Substitutions in a minibinder against a bacterial pleckstrin homology domain protein

The starting design is a 94-residue minibinder that rests its first helix and first strand against a pleckstrin homology domain-containing protein from Bacillota. All structures and binding effects described here are computed, and none has been measured.

Starting design: DLRLKIIAFIYQVQKSLLEEYMPDYDEYDSPYYPTFDVEYEIIDGKDYLILDFEIIENDEDNDDPIPEFIVRVYIYIDKDGNLSITKTEVIDNN

Target: MGRKVLFTEEALILKLTGALSLFALKKEIRIPYKAIEDAFVGYFKAPMWMLKMPGTAIPLLNIYEGTFRYRKEWYFLSYEHKVPLVNLELDGSQKYKHIIFEMQNPQEILDELSKRL

Computed backbone of the complex, before any changes:
């Protein structure tokens, strides 16, 4: 089950492969570096009242994949475990205000991203 | 491993539902979008996963969307952790 992160000249690209792309109903997200206001590794708990948009939620298993809306903000969530996640807070220029995803080595993503911010 | 069995089973159910009801869904340009929500319930002392597949009109300004219809799939979990569909309902919103 795979998430891949590509660092291009202008943007971070999050790619979903296999079952994750089906659950999220989305294959990739492009995030311009200039749109990123904050990036950190931390825990996230999905609010109970998030509106389900294209995506899959299995709360019992802590699985959240896809597009969600909460308090008039768009969230892209892609995680399946209660572990520290990559959190990207965006500046409002993009559809999503929050992009939160699981990676095996989330700190490595932050370290690589910091070279481009 | 029950977690992996559940994930694999839900994947197949979702794939089948998308193929039947939304074979041409395009994440970038669709008047409707699907959602999948899976909840656990105990019904008559038996363990169930209730999968709701909803088709919703794509309207970004609507904070209280009402689905066009719901397909509700009842997934029974037996004592050995084997999963099976026991019932499927179509709930049509007029």
């Amino acid at each position: 089950m795979g998430r891949k992160v590509l660092f291009t000249e202008e943007a971070l690209i999050l790619k979903l492969t296999g079952a994750l792309s089906l659950f999220a109903l989305k294959k990739e997200i492009r995030i311009p570096y200039k749109a990123i206001e904050d990036a950190f590794v931390g825990y996230f708990k999905a609010p109970m009242w998030m509106l389900k948009m294209p995506g899959t939620a299995i709360p019992l298993l802590n699985i959240y994949e896809g597009t969600f809306r909460y308090r008039k903000e768009w969230y892209f969530l892609s995680y399946e475990h209660k572990v520290p996640l990559v959190n990207l807070e965006l500046d409002g220029s993009q559809k999503y205000k929050h992009i939160i995803f699981e990676m095996q080595n989330p700190q490595e993503i932050l370290d690589e991203l910091s070279k481009r911010l | 491993d029950l977690r992996l069995k559940i994930i694999a089973f839900i994947y197949q159910v979702q794939k089948s539902l998308l193929e039947e009801y939304m074979p041409d869904y395009d994440e970038y340009d669709s008047p409707y979008y699907p959602t999948f929500d899976v909840e656990y319930e105990i019904i008559d002392g038996k363990d169930y996963l209730i999968l709701d597949f909803e088709i919703i009109e794509n309207d970004e300004d609507n904070d209280d969307p009402i689905p066009e219809f719901i397909v509700r799939v009842y997934i029974y979990i037996d004592k050995d952790g084997n999963l099976s569909i026991t019932k499927t309902e179509v709930i049509d919103n007029n």

The binder's helix covers a hydrophobic surface that includes target Leu22, Phe23, Leu25 and Leu61. Its strand pairs with the backbone of target Gly55 and Ala57, while acidic loop residues reach target Lys26 and Arg69. Each round modifies the template, meaning the best design so far, and substitutions are carried forward only when they improve on it.

Round 1 makes P34R in the first strand, where proline lies against target Leu25. In the model, this seems to hurt binding. Arginine only grazes target Leu25, Pro54 and Gly55, and binder Tyr25, Glu27 and Thr35 lose packing, although contacts form elsewhere. Proline probably helps shape this stretch.

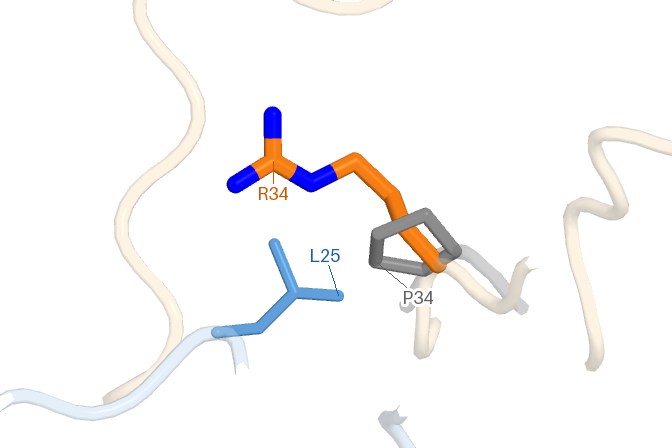
P34R beside target Leu25, with the old side chain gray, the new one orange and the target blue. Here and below, any dashes link polar atoms that lie close in one sampled model; only those that persist from model to model count as bonds in the text.

Round 2 makes Q14I in the helix, where glutamine touches target Phe23 and hydrogen-bonds to Thr56. With Q14I, the binder is predicted to bind more tightly, and this design becomes the template. Isoleucine contacts target Leu22 and Phe23, suggesting that covering this nonpolar patch outweighs the lost hydrogen bond.

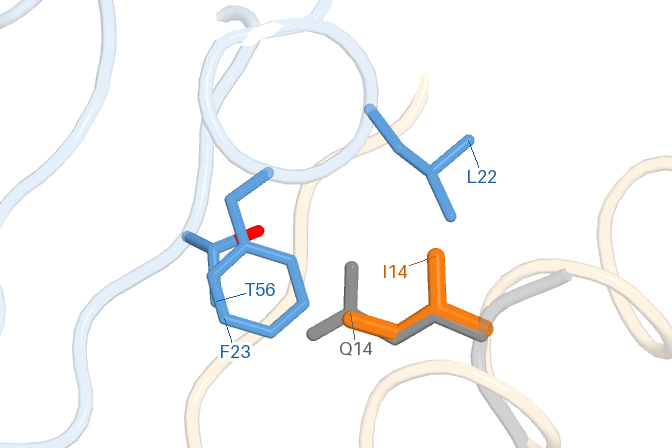
Q14I with target Leu22, Phe23 and Thr56.

Round 3 makes D63W, replacing a loop aspartate that forms a salt bridge with target Arg69. D63W leaves predicted binding essentially unchanged. Tryptophan lies against target Arg69 and Lys72, perhaps compensating for the charge pair.

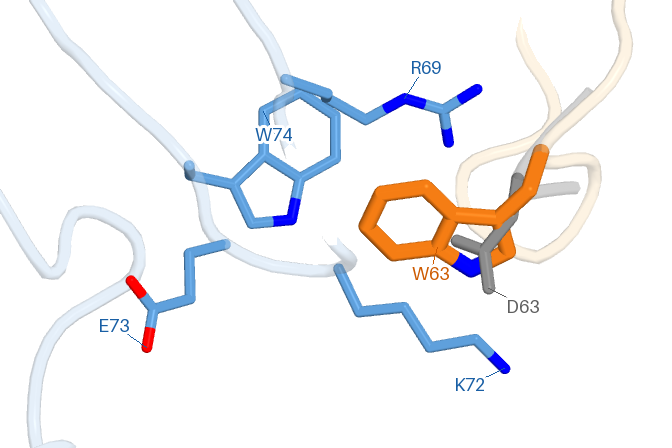
D63W with target Arg69, Lys72, Glu73 and Trp74.

Round 4 makes R3I in the helix, where arginine hydrogen-bonds to the backbone of target Leu61 and Glu80. The modeled complex appears less stable than that of the template. Isoleucine touches target Leu61 but cannot supply these bonds, a likely cause of the decline. Binder Ile6 and Ile10 also lose packing.

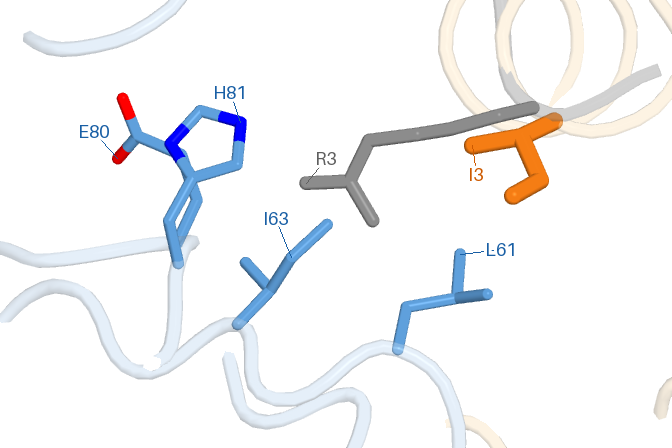
R3I with target Leu61, Ile63, Glu80 and His81.

Round 5 models D37L in the first strand, where aspartate lies against target Lys52 and forms a salt bridge with it. The substitution appears to enhance predicted binding and joins Q14I in the template. Leucine still touches target Lys52 and adds Ala57 and Pro59, while binder Glu60 gains a salt bridge to target Lys95. Broader nonpolar contact may be worth more than an ion pair that competes with water.

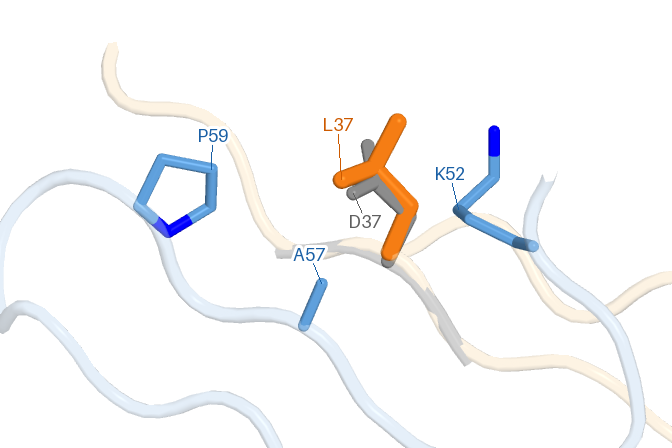
D37L with target Lys52, Ala57 and Pro59.

Round 6 combines Y11H/L18F/E27L. In the helix, Tyr11 touches target Ala19, Leu22 and Phe23, and Leu18 touches target Leu22 and Leu25. Loop residue Glu27 forms a salt bridge with target Lys26 and a hydrogen bond to the Lys27 backbone. The combination seems to hurt modeled binding. His11 and Phe18 keep the same partners, but Leu27 trades its polar bonds for contact with target Leu25, which loses binder Tyr25 and Phe36. The loop change is a plausible cause, though it is not isolated.

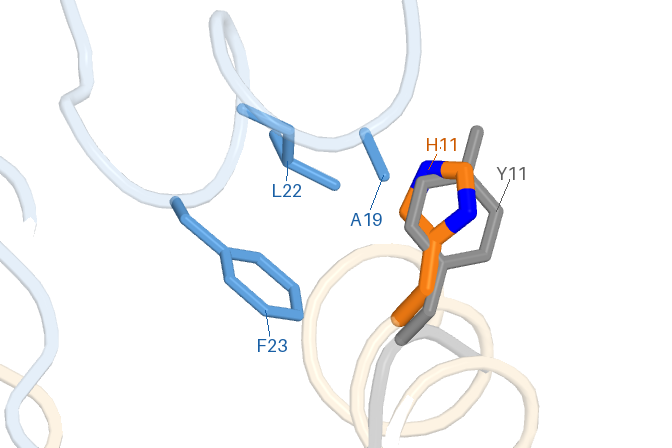
Y11H with target Ala19, Leu22 and Phe23.

Round 7 combines L18I/T35S/I55H. Leu18 meets target Leu22 and Leu25, Thr35 in the first strand meets target Lys52 and Met53, and Ile55 in the second strand has no consistent partner. The binder is expected to bind about as tightly as before. Ile18 makes only glancing contact, and binder Phe36 loses target Leu25. A hydrogen bond from Ser35 to the backbone of target Met53 may offset these losses.

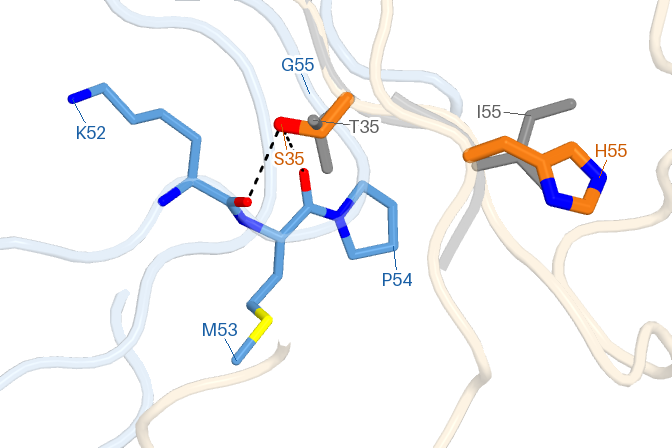
T35S/I55H with target Lys52, Met53, Pro54 and Gly55.

Round 8 makes I66V at a loop position without sustained target contact. I66V leaves computed binding about the same. Valine also finds no partner, so the missing methyl group probably matters little.

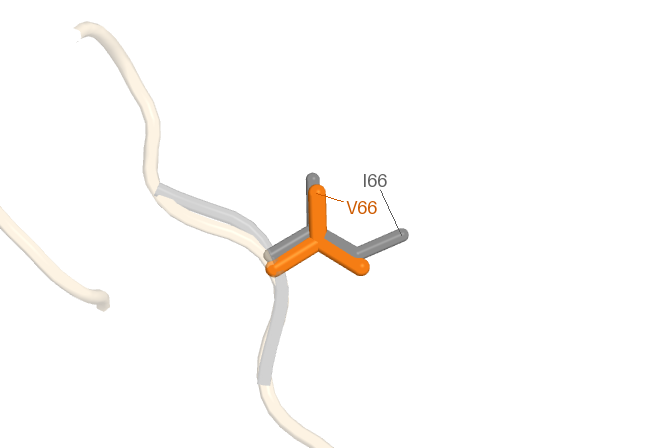
I66V, with no target residue close enough to draw.

Round 9 makes Y28M, replacing a loop tyrosine that only brushes target Glu28. Carrying Y28M, the modeled complex appears about as stable as before. Methionine makes no lasting contact, and binder Leu18 and Phe36 lose their packing against target Leu25 at no evident cost.

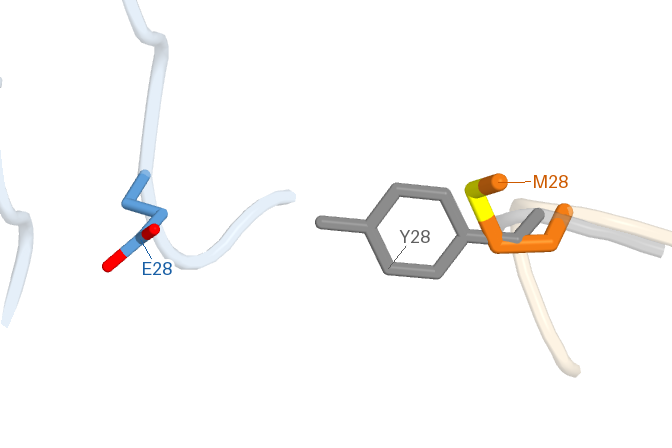
Y28M with target Glu28.

Round 10 models K5R at a helix position that does not engage the target. It appears to leave predicted binding unaffected. Arginine keeps the charge and likewise stays off the interface. A salt bridge that binder Asp63 makes with target Lys72 in the template disappears, apparently harmlessly.

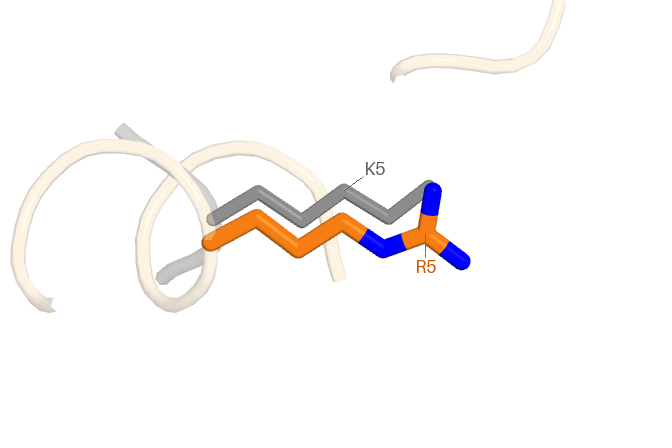
K5R, with no target residue near enough to show.

Round 11 makes R3F, replacing the arginine that bonds to the backbone of target Leu61 and Glu80. In the model, R3F seems to hurt binding. Phenylalanine contacts target Leu61 and Ile63, while binder Ile6 loses target Leu61 and binder Asp63 loses target Lys72. Together with R3I, this suggests that hydrophobic contact cannot replace the arginine's hydrogen bonds.

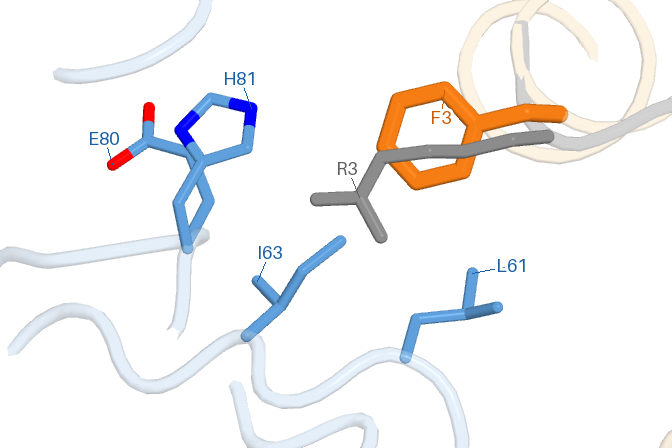
R3F with target Leu61, Ile63, Glu80 and His81.

Round 12 makes Y40V in the first strand, where tyrosine rests on target Leu60. With Y40V, the binder is predicted to bind about as tightly. Valine preserves that contact, so the aromatic ring seems dispensable.

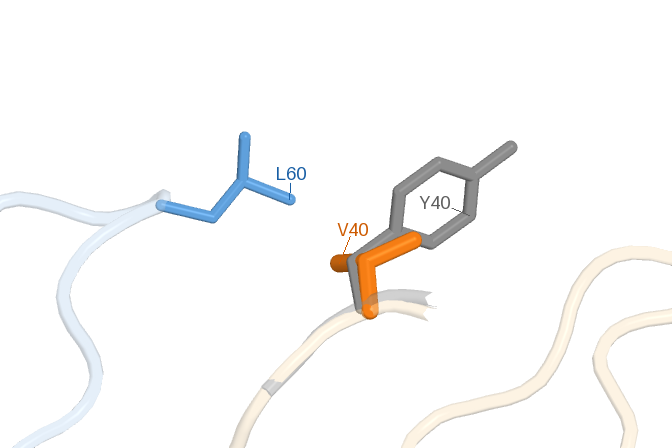
Y40V with target Leu60.

Round 13 makes K15R in the helix, where lysine just reaches target Leu22. K15R leaves predicted binding essentially unchanged. Arginine settles more fully against that leucine, but the added contact brings no evident benefit.

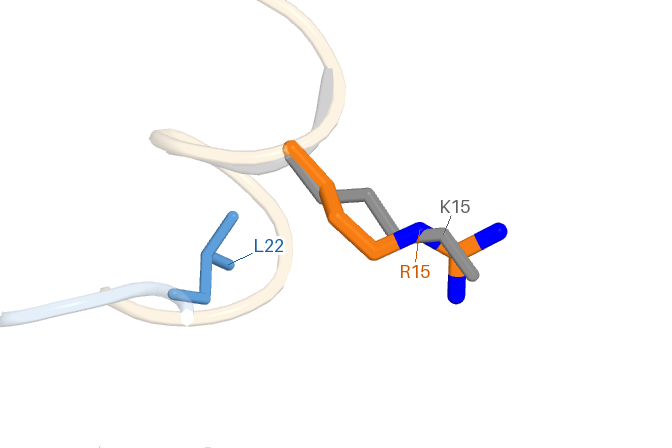
K15R with target Leu22.

Round 14 combines K5R/Y48H/F53M, the first in the helix and the others in the second strand. None of the old residues holds a contact with the target. The modeled complex appears more stable, and all three substitutions enter the template. The new residues also stay off the interface, and salt bridges from binder Glu60 and Asp63 to target Lys95 and Lys72, respectively, are lost, so the contacts do not explain the gain. K5R alone is neutral, which points to the other substitutions or to the combination.

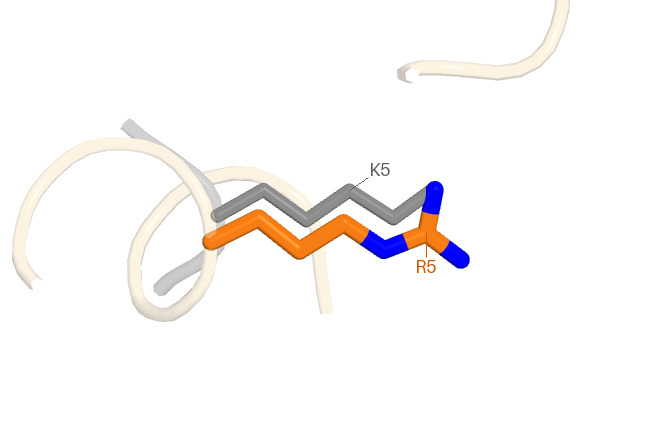
K5R, with no target residue within drawing distance.

Round 15 makes E60Q at a loop glutamate that now lacks a regular target partner. The substitution seems neutral for predicted binding. Glutamine is equally unengaged, suggesting that this charge contributes little.

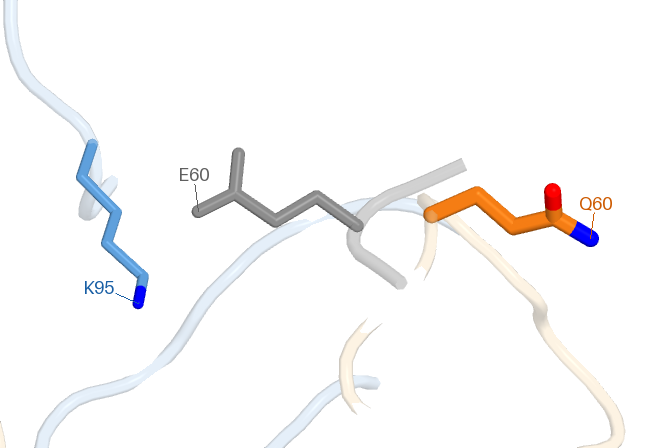
E60Q with target Lys95.

Round 16 makes F36H in the first strand, where phenylalanine touches target Thr56 and its backbone pairs with target Gly55 and Ala57. The binder is expected to bind about as tightly as the template. Histidine retains these contacts and adds hydrogen bonds to target Thr56 and the Gly55 backbone. These may only repay the cost of removing water from a polar ring.

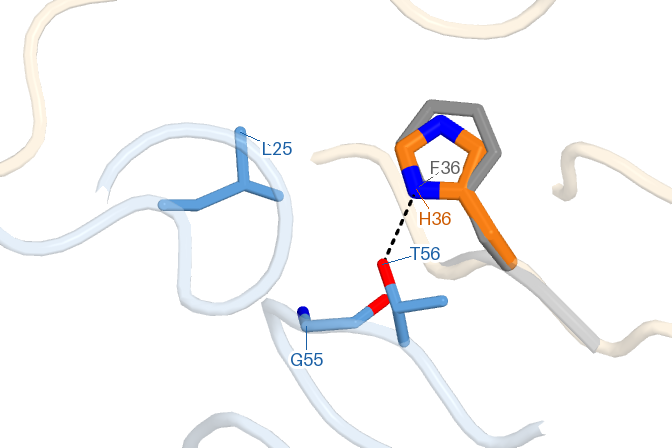
F36H with target Leu25, Gly55 and Thr56.

Round 17 combines I14L/Y25M/E39R. Helix residue Ile14 contacts target Leu22 and Phe23, loop residue Tyr25 contacts target Leu25, and strand residue Glu39 skims target Pro59. The combination weakens predicted binding. Leu14 keeps target Phe23 but exchanges Leu22 for Thr56, Met25 keeps its partner, and Arg39 has none. Binder Glu27 also loses its hold on target Lys26 and Lys27. Either the altered helix packing or the loosened loop could contribute, and no single substitution can be blamed.

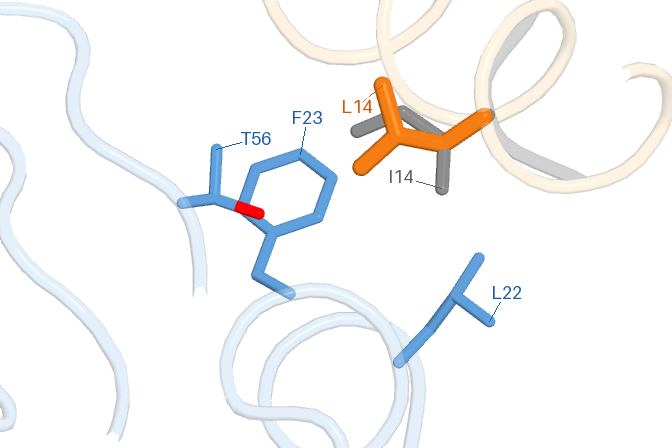
I14L with target Leu22, Phe23 and Thr56.

Round 18 makes Y33W in the first strand, where tyrosine lies on target Met53 and Pro54. Carrying Y33W, the computed complex appears about as stable as before. Tryptophan keeps both partners and reaches target Trp74, while binder Glu60 gains contacts with target Trp74 and Lys95. These additions may be too peripheral to matter.

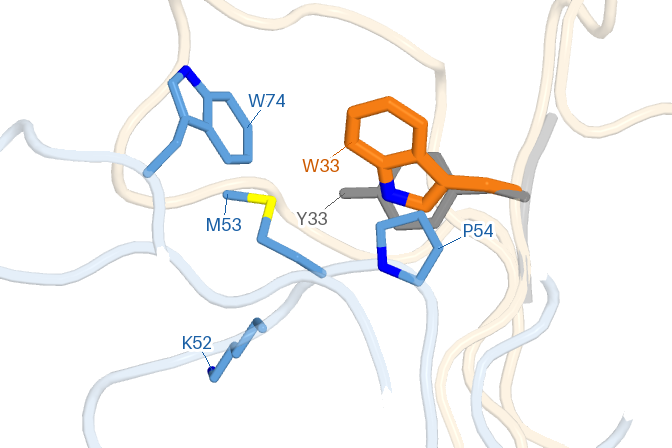
Y33W with target Lys52, Met53, Pro54 and Trp74.

Round 19 models E60D, shortening the loop glutamate that has no consistent partner in the template. It appears to leave predicted binding unaffected. Aspartate touches target Trp74, but a small charged group probably gains little against an aromatic ring.

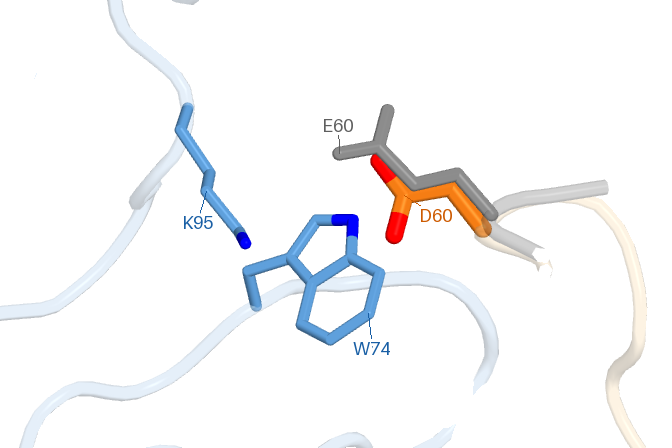
E60D with target Trp74 and Lys95.

The best design overall is the template from round 14, carrying K5R/Q14I/D37L/Y48H/F53M. Its predicted binding is far better than that of the starting design, and its interface is modeled with confidence.

Final design: DLRLRIIAFIYQVIKSLLEEYMPDYDEYDSPYYPTFLVEYEIIDGKDHLILDMEIIENDEDNDDPIPEFIVRVYIYIDKDGNLSITKTEVIDNN

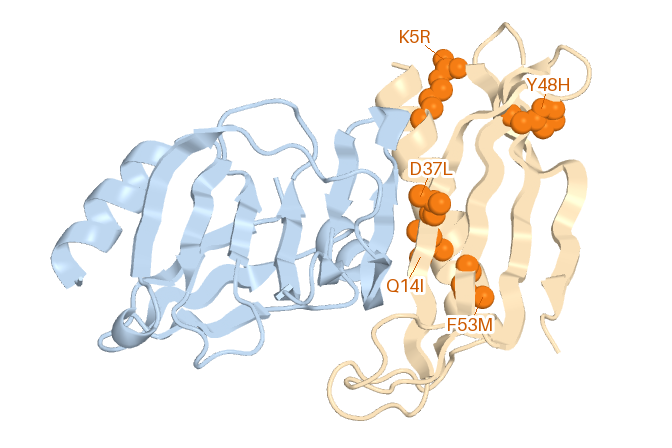
The final complex, with the target pale blue, the binder pale orange and side chains that differ from the start as orange spheres.

For this target, the predictions favor a largely hydrophobic helix face beside a paired strand. Binder Ile7, Ile10, Tyr11, Ile14 and Leu18 cover the patch around target Leu22 and Phe23, with isoleucine preferred to glutamine at position 14. Binder positions 36 and 38 supply backbone hydrogen bonds, and between them leucine is preferred to aspartate, even beside a target lysine. Histidine is tolerated at binder position 36, tryptophan at 33 and valine at 40. The K5R/Y48H/F53M set is also favored, for reasons the interface does not reveal.

Around this center, the predictions favor arginine at binder position 3 to bond with the target backbone, and proline at 34 against target Leu25. Glutamate at binder position 27, facing target Lys26, also seems worth keeping, although that evidence comes only from combined substitutions. Extra contacts from binder positions 15, 33 and 60 offer little. The changes to avoid are isoleucine or phenylalanine at position 3, arginine at 34, and combinations that pull the loop at position 27 off target Lys26 and Lys27.